# Editing a minibinder against a GPP34 protein

The target is Golgi phosphoprotein 3 (GPP34) from Micromonosporaceae, possibly a single domain of it: MTSLSLAEELVLLSYDDSGTATVASPELDYAVAGAVLCDLAVGGQISIDADGRVSADDVPDSGYVPDSGYVPDSDPGRGQGRKLLDRARTRIQAEPGRATRDWVVDLSHGVVDEVLGGLVASGVLRRERDRVLWVLPRTRFAPPDGVEPPAETATRRRLAAAERGAGPVGPRTAALACLLNALDVPDTGAAQPLDAQRHPSAVLGPAAWPIAATTDVVDGYRATVARGVFTATDVATGS

The starting design is a 67-residue minibinder: MDNISFEDLIEYIKRLGYPFERLEDADGNLSVVVDMPDPATGEMHTWRLDHYIDDDGNHKYDIYRVR

Predicted structure:
């Protein structure tokens, strides 16, 4: 069983069963960058100061900082997902004192493609090419046997259990729920989506500040798009 | 055609008869939302096609399933 980073979990849940994205760029890219920051923060590898500036901590490769009575239900693992986390930490270490929102934007560049490439390299997804409308090339990322990957199923069960109150909600699960909600990802496996309004800072713990910055970046982008001027719309029906 | 302009794509969608709506954001970026079948499954879905120009000046589209 492959252990998944938050970025990998988010990407899997953001692609439909046929292997097409259900969330547009750049919102997905921002959220995946936020997931990277969440994993680093929960793992104790980065922190912020009172002014919101990010630094890499001296703490070695720790996947979890325990709180009283909670055992994490997933771990970012040591495979392809770990490489992305390590590279992001190295970048943060080289440029201390930058604001969190700047890191969300900077880490977002190419990050979804990198996560997908890692999932393909590990055999979780297969890259397939076809054409839409017979003219537009499309790349799909679908499981090899057409069956939901077991790791994705495990993630959906974790989210559903948290929604039902089947135990304390850990910071990684809370963070994932907040990111899915910020993107309006459909069919996440919970009866109702978890959101940041139902998960106070204490539940998010070390993930609270990356989530706040990430949702601000996503919401800010969406507000810009919502203010766009719609030109005259051509609408056609039929076949 | 790998290099179909946005206006040519709109005319093509019209000729195929699929329902669509064109959109423009604050930066002038163009998109079309179109109801068409998934070529892999044949099932009708709603798709968003986001236009951009690549580094070589070619018209390209990012394709998303909306519903």
């Amino acid at each position: 069983m492959t252990s998944l980073s938050l970025a990998e979990e988010l990407v899997l849940l953001s692609y439909d069963d046929s292997g097409t994205a259900t969330v547009a760029s750049p919102e997905l890219d921002y959220a995946v960058a936020g997931a990277v920051l969440c994993d680093l923060a929960v793992g104790g590898q980065i922190s912020i100061d009172a002014d919101g500036r990010v630094s890499a901590d001296d703490v070695p490769d720790s996947g979890y900082v325990p709180d009283s009575g909670y055992v994490p239900d997933s771990d970012p693992g040591r495979g392809q997902g770990r490489k992305l986390l390590d590279r992001a930490r190295t970048r943060i270490q080289a440029e201390p004192g930058r604001a969190t929102r700047d890191w969300v934007v900077d880490l977002s560049h190419g990050v979804v493609d990198e996560v997908l490439g890692g999932l393909v390299a590990s055999g979780v997804l297969r890259r397939e090419r076809d054409r839409v409308l017979w003219v537009l090339p499309r790349t799909r990322f679908a499981p090899p046997d057409g069956v939901e990957p077991p790791a994705e199923t495990a993630t959906r069960r974790r989210l559903a259990a948290a929604e039902r109150g089947a135990g304390p909600v850990g910071p990684r699960t809370a963070a994932l729920a907040c990111l899915l909600n910020a993107l309006d990802v459909p069919d996440t496996g919970a009866a109702q989506p978890l959101d940041a309004q139902r998960h106070p800072s204490a539940v998010l713990g070390p993930a609270a500040w990356p989530i706040a910055a990430t949702t601000d970046v996503v919401d800010g982008y969406r507000a810009t798009v919502a203010r766009g001027v719609f030109t005259a719309t051509d609408v056609a029906t039929g076949s | 055609m790998d290099n179909i302009s946005f206006e040519d794509l709109i005319e093509y969608i019209k000729r195929l008869g699929y329902p669509f709506e064109r959109l423009e954001d604050a930066d002038g970026n163009l998109s079309v939302v179109v109801d068409m079948p998934d070529p892999a499954t044949g099932e009708m879905h709603t798709w968003r096609l986001d236009h951009y120009i690549d580094d070589d000046g070619n018209h390209k589209y990012d394709i998303y399933r909306v519903r």

The binding site draws on three stretches of the target. One runs from D130 to R140, where charged residues flank the hydrophobic run V132, L133, W134, V135 and L136. Another is a loop from D16 to S25, and the third is the mostly loop-like tail from T224 to S239. The binder meets them with a helix, four strands and connecting loops.

Every structure and binding effect here comes from computational prediction, with no laboratory measurement behind it. Each candidate is made from, and compared with, the current lead, meaning the best design so far. Residues below belong to the binder unless marked as the target's.

## 1. F20V

F20, in the first strand, rests against target D234 and A236 and shares a backbone hydrogen bond with the latter. Is a swap to valine bad news for binding?

Result: Yes, predicted binding suffers, and the starting design remains the lead.

The candidate cannot be placed reliably on the target, so its contacts are unknown. Valine is short and branches close to the backbone, which may leave it unable to fill this spot.

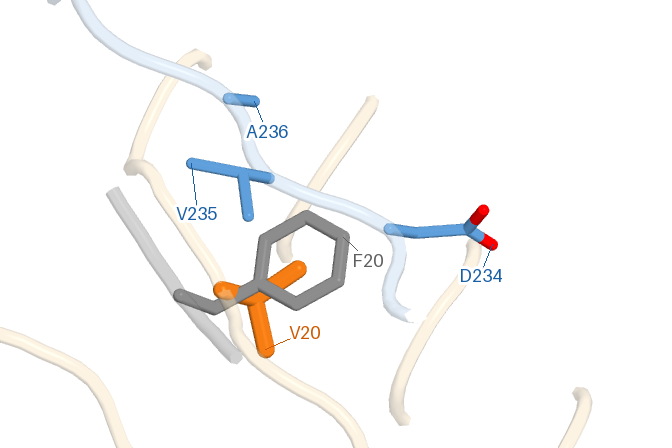
F20V laid onto the earlier design's pose, with the old side chain in gray, the new one in orange and target D234, V235 and A236 in blue. Dashes in these pictures mark polar contacts in a single prediction; the text counts only contacts that most of the models share.

## 2. R65N

R65, in the fourth strand, forms a salt bridge with target D16 and a backbone hydrogen bond with target A21. Does asparagine strengthen, weaken or preserve binding?

Result: It preserves binding, by this prediction, and the lead is unchanged.

N65 hydrogen-bonds to target D16 and keeps the backbone bond. A neutral polar contact seems able to stand in for the charged pair.

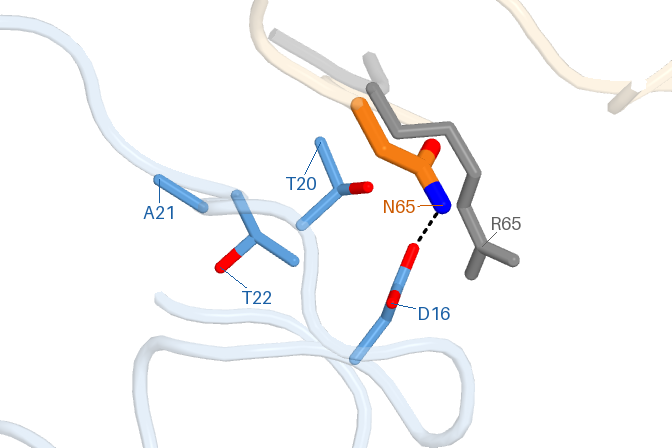
R65N beside target D16, T20, A21 and T22.

## 3. Y12E

Y12, on the helix, lies against target L133 and V135 and hydrogen-bonds to the backbone of that leucine. Does glutamate leave the target more firmly bound?

Result: No, about as firmly in the prediction, so Y12 stays.

E12 makes no lasting contact with the target, while I63 picks up one with target L136. Either the tyrosine contributes little or the new contact offsets its loss.

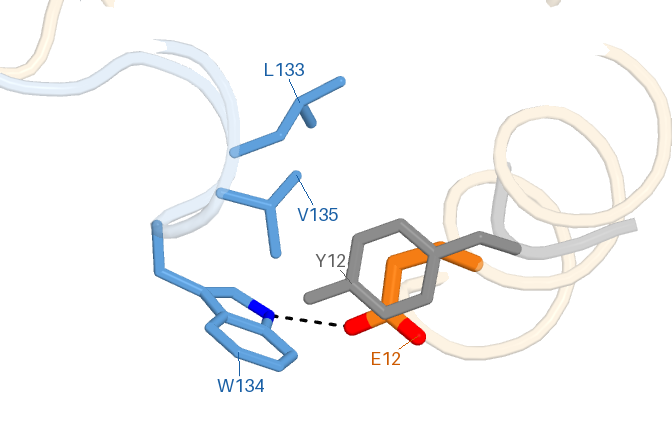
Y12E beside target L133, W134 and V135.

## 4. L49G and Y61R

L49 in the third strand and Y61 in the fourth both press on target L136. Is replacing them with glycine and arginine bad news?

Result: Yes, computed binding drops, and neither edit is kept.

No dependable binding arrangement emerges. Glycine removes a side chain and can loosen a strand, while arginine brings charge to a greasy patch. Either could be responsible, and this candidate cannot separate them.

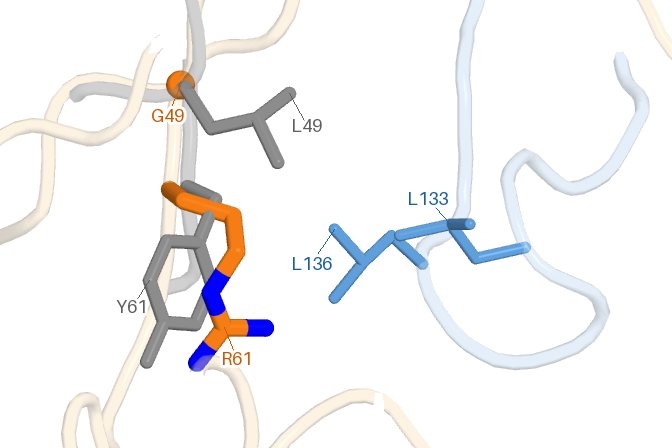
L49G and Y61R laid onto the earlier design's pose, near target L133 and L136.

## 5. Y18W

Y18, in the loop after the helix, touches target L133. What is the best estimate for tryptophan here: stronger, weaker or unchanged binding?

Result: Weaker, as modelled, so the lead keeps its tyrosine.

The candidate's position on the target is too uncertain to read contacts from. One possibility is that the larger double ring does not fit beside the target's hydrophobic run.

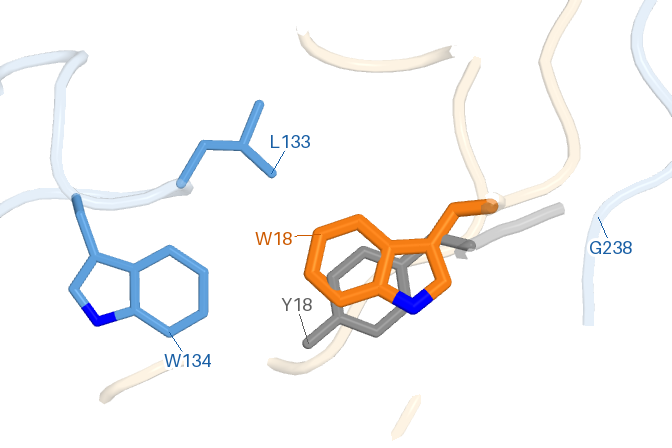
Y18W with target L133, W134 and G238.

## 6. R22N

R22, in the first strand, only grazes target T231, A232 and D234. Does asparagine give a firmer hold than the current lead has?

Result: No, the predicted hold is much the same, and the edit is set aside.

N22 settles against target F230, while L16 loses touch with target W134. The gain and loss may roughly cancel.

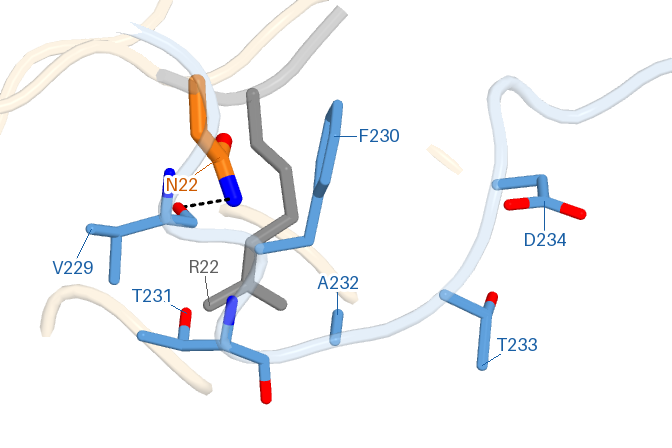
R22N alongside the target stretch from V229 to D234.

## 7. Y64W

Y64, in the fourth strand, lies along target A21, V23, A24 and S25, and hydrogen-bonds to that serine's backbone. Does tryptophan spell trouble?

Result: No, the news is neutral for predicted binding, and Y64 stays.

W64 keeps target A21, V23 and A24 but lets go of the serine. Elsewhere, A40 reaches target R140, while P19 and F20 lose their packing against target T237 and A236, respectively. Either ring seems adequate here, and the tyrosine's hydrogen bond looks dispensable.

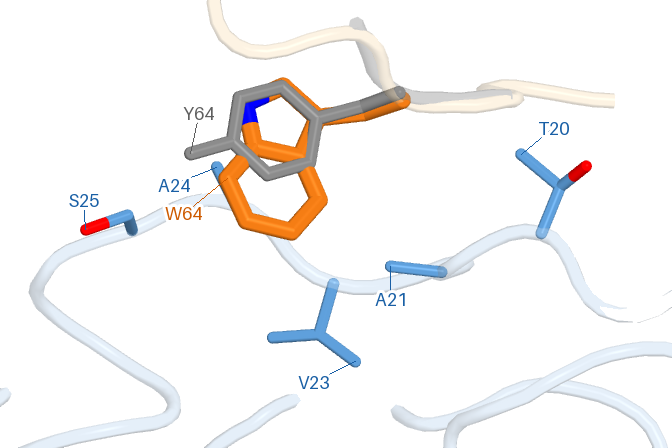
Y64W with target A21, V23, A24 and S25.

## 8. F20L

The current lead still has F20 against target D234 and A236. Would leucine strengthen, weaken or preserve binding?

Result: Modelled binding is preserved, and the lead does not change.

L20 only brushes target D234, and the backbone bond to target A236 is gone, so the contacts do not explain the tolerance. Since valine fared worse, side-chain length or shape may matter more than an aromatic ring.

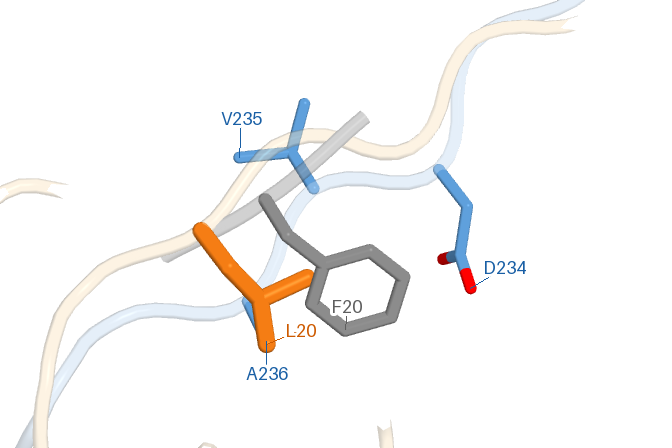
F20L beside target D234, V235 and A236.

## 9. D27F and H45R

Neither D27, in a loop, nor H45, in the third strand, has a consistent contact with the target. Do phenylalanine and arginine at these positions make for a firmer grip?

Result: Yes, the predicted grip is firmer. This candidate becomes the current lead, carrying both edits forward.

F27 now sits against target T224 and V225, and A40 gains contact with target R140. R45 finds no steady partner in this candidate. Trading a charged group for a ring that covers nonpolar surface is a plausible source of the gain, but the edits came together and neither can take sole credit.

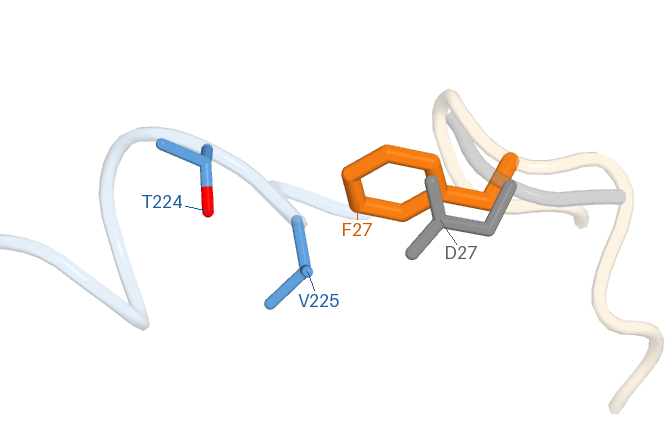
D27F next to target T224 and V225.

## 10. W47F

W47, in the third strand, leans on target T20. Is shrinking it to phenylalanine bad news for binding?

Result: No, it is very good news: predicted binding rises sharply. W47F joins the current lead.

F47 makes only glancing contact with target T20 and R138, and R22 stops packing against target D234. These contacts do not account for so large a gain. Perhaps the smaller ring lets the surrounding surfaces fit together with less strain.

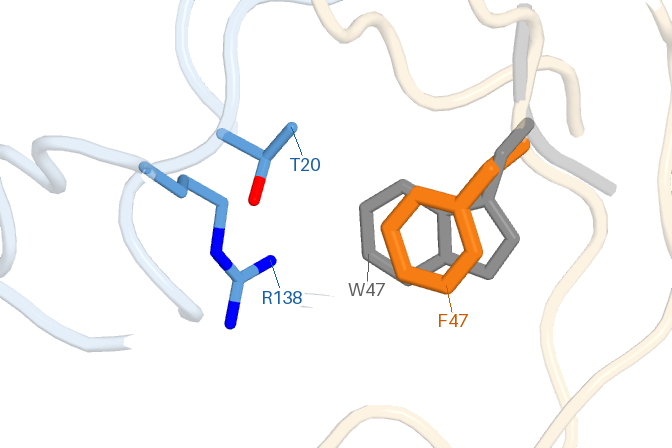
W47F near target T20 and R138.

## 11. M36A

M36, in the second strand, contacts target V132 and L133. Does trimming it to alanine strengthen, weaken or preserve binding?

Result: It strengthens binding, by this prediction, and M36A is carried into the current lead.

A36 still touches target L133. Around it, Y18 and P37 both gain contact with target W134, and P39 with target D130. Removing the long methionine may let this part of the target nestle closer to neighbouring binder residues.

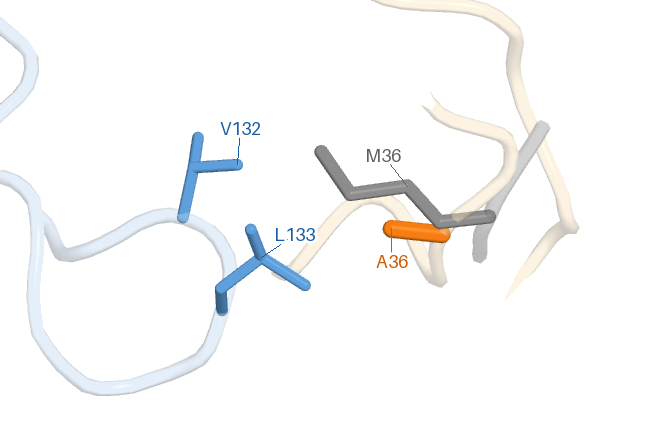
M36A beside target V132 and L133.

## 12. L23F

L23, in the first strand, just reaches target F230. Is the target held more firmly with phenylalanine here?

Result: No, just as firmly in the model, so L23 stays.

The two phenylalanines do pack together, and G17 gains a backbone hydrogen bond with target G238. The extra contacts bring no clear benefit, possibly because pinning down a flexible tail has its own cost.

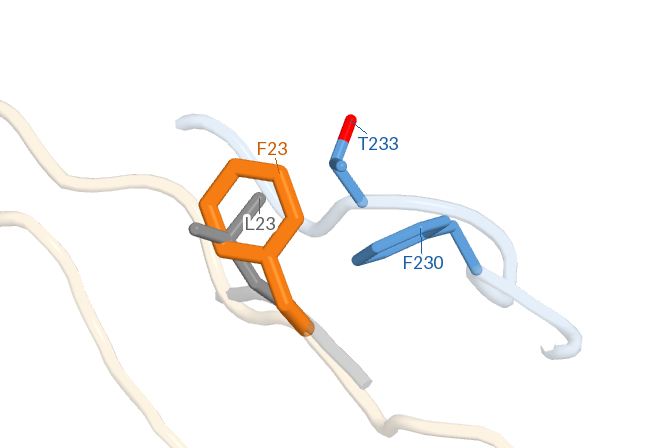
L23F with target F230 and T233.

## 13. I10N

I10, on the helix, has only a faint contact with target D234. Does a polar asparagine hurt binding?

Result: No, the expected effect is neutral, and the lead stands.

N10 has no persistent target contact. R22 also parts from target T233, and P37 from target W134, which suggests that none of these contacts is essential.

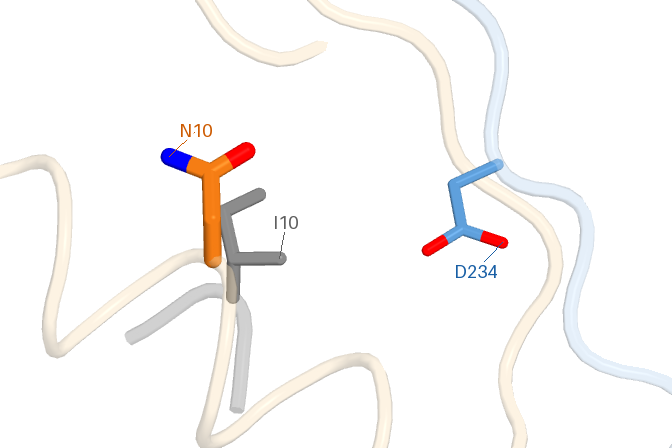
I10N near target D234.

## 14. Y61E

Y61 rests on target L136, and this time it is edited alone. Does glutamate leave binding stronger, weaker or the same?

Result: Weaker, according to the prediction, so Y61 is retained.

E61 hardly reaches target L136, and the contacts of R22 with target T233 and P37 with target W134 disappear. Those same losses were tolerated with I10N, which points to position 61 itself. A short, charged side chain is probably poor cover for the target's leucine, consistent with the earlier candidate containing Y61R.

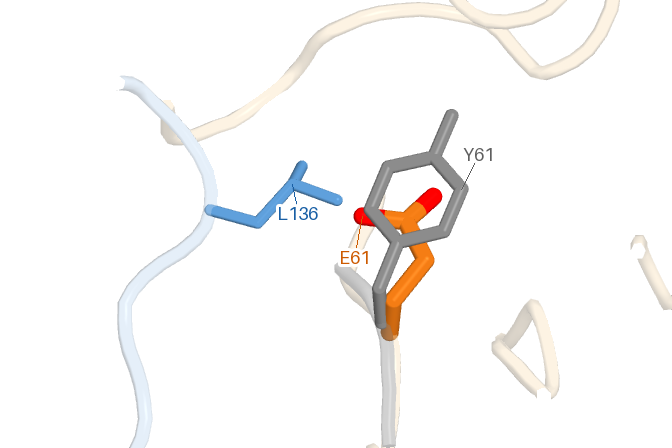
Y61E beside target L136.

## 15. D38Y

D38, in the second strand, hydrogen-bonds to target S18 and forms a salt bridge with target R138. Does tyrosine secure the target more firmly?

Result: No, far less firmly, as computed. The edit is dropped.

Y38 lies against target S18 and hydrogen-bonds to target R140, but the salt bridge is gone. P39 also loses target R138, and A40 loses target R140. The likely cost is both the missing negative charge and a bulky ring that disturbs the adjoining loop.

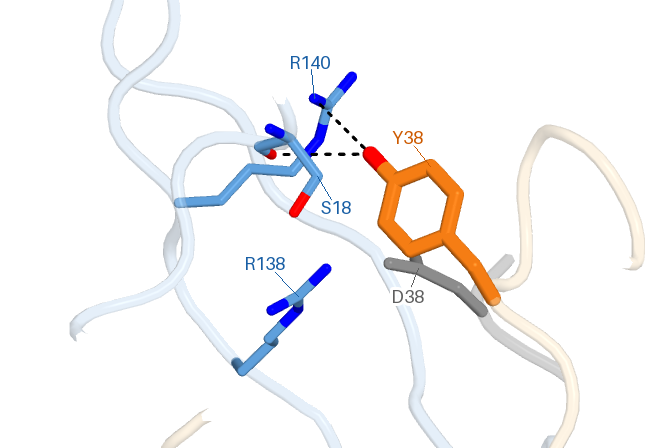
D38Y among target S18, R138 and R140.

## 16. K14H

K14, on the helix, makes a salt bridge with target D234. Is histidine bad news here?

Result: No, predicted binding is about level, and K14 stays.

H14 touches target D234 without the salt bridge, while R22 loses target T233 and P37 loses target W134. This charge pair appears replaceable, much like the one at R65.

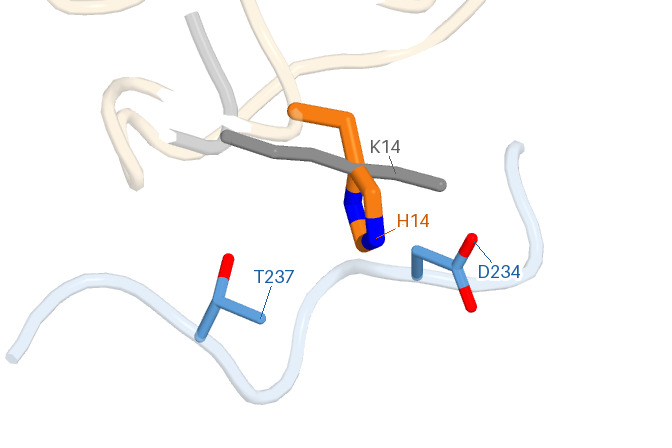
K14H near target D234 and T237.

## 17. I10V and A40S

I10 skims target D234 from the helix, and A40 meets target R140 from a loop. Do valine and serine together strengthen, weaken or preserve binding?

Result: They preserve it in the prediction, and neither is adopted.

V10 has no regular target partner, and S40 keeps the contact with target R140. M1 gains a contact with target V135, while D38 comes close to the like-charged target D130. These modest edits may each be harmless, or their effects may cancel.

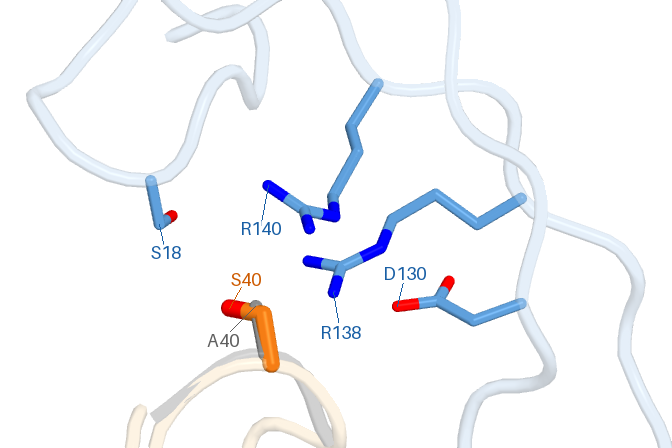
A40S with target S18, D130, R138 and R140.

## 18. I63E

I63, in the fourth strand, is tucked against target V132, L136 and R138. Does glutamate leave the target more firmly bound than the current lead does?

Result: No, predicted binding is far weaker, and I63 stays.

E63 forms a salt bridge with target R138 but gives up the hydrophobic packing. D38 loses its hydrogen bond to target S18, and R45 ends up near the like-charged target R138. R65 shifts from target T20 to target T22, and P39 gains target R131. The new salt bridge apparently cannot repay the cost of placing a charge among nonpolar residues and unsettling its neighbours.

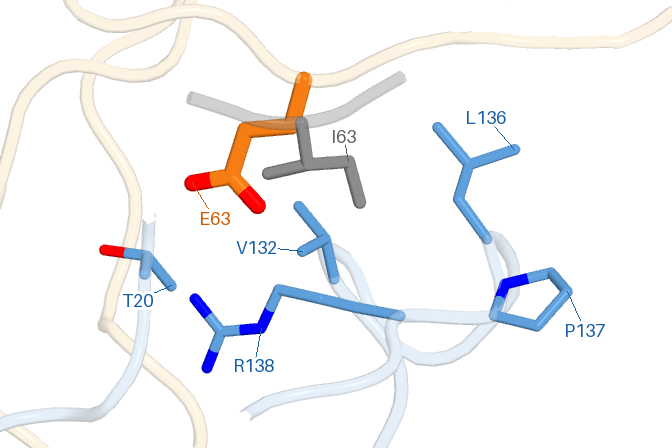
I63E with target V132, L136 and R138.

## The final design

The best design is candidate 11, which carries D27F, M36A, H45R and W47F: MDNISFEDLIEYIKRLGYPFERLEDAFGNLSVVVDAPDPATGEMRTFRLDHYIDDDGNHKYDIYRVR

It is predicted to bind far better than the starting design, and its interface is modelled with confidence. In that complex, F27 touches target T224, A36 touches target L133, F47 rests on target V132, and R45 forms a salt bridge with target D17.

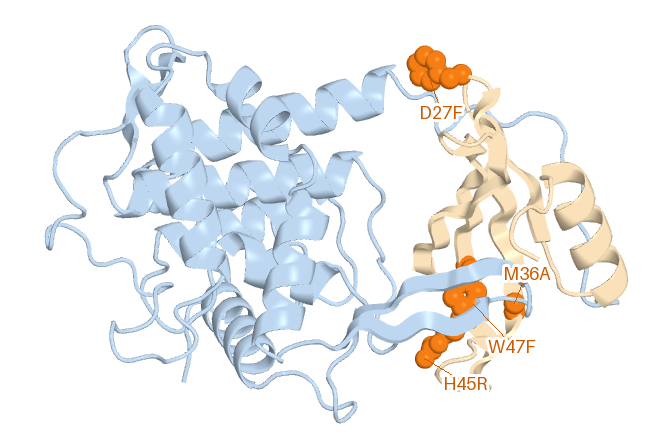
The whole final complex, with the target in pale blue, the binder in pale orange and the side chains that differ from the start as orange spheres.

## What this target wants from a binder

The predictions favor hydrophobic cover for target V132 through L136. Binder I63 and Y61 are the clearest supports, with L9 and L49 also meeting target L136. Next to this patch, they favor a small acidic residue at position 38, paired with target R138 and S18.

Fit appears to matter more than bulk. Phenylalanine is preferred to tryptophan at 47, alanine to methionine at 36, and tyrosine to tryptophan at 18. Along the target's tail, position 20 accepts phenylalanine or leucine, and F27 is favored in combination with R45. Positions 10, 12, 14, 22, 23, 40, 64 and 65 tolerate the edits tried without a clear gain.

For predicted binding, the things to avoid are glutamate at 61 or 63, a bulky ring in place of D38, tryptophan at 18 and valine at 20. Even a new salt bridge looks like a poor trade when it costs packing against the target's hydrophobic run.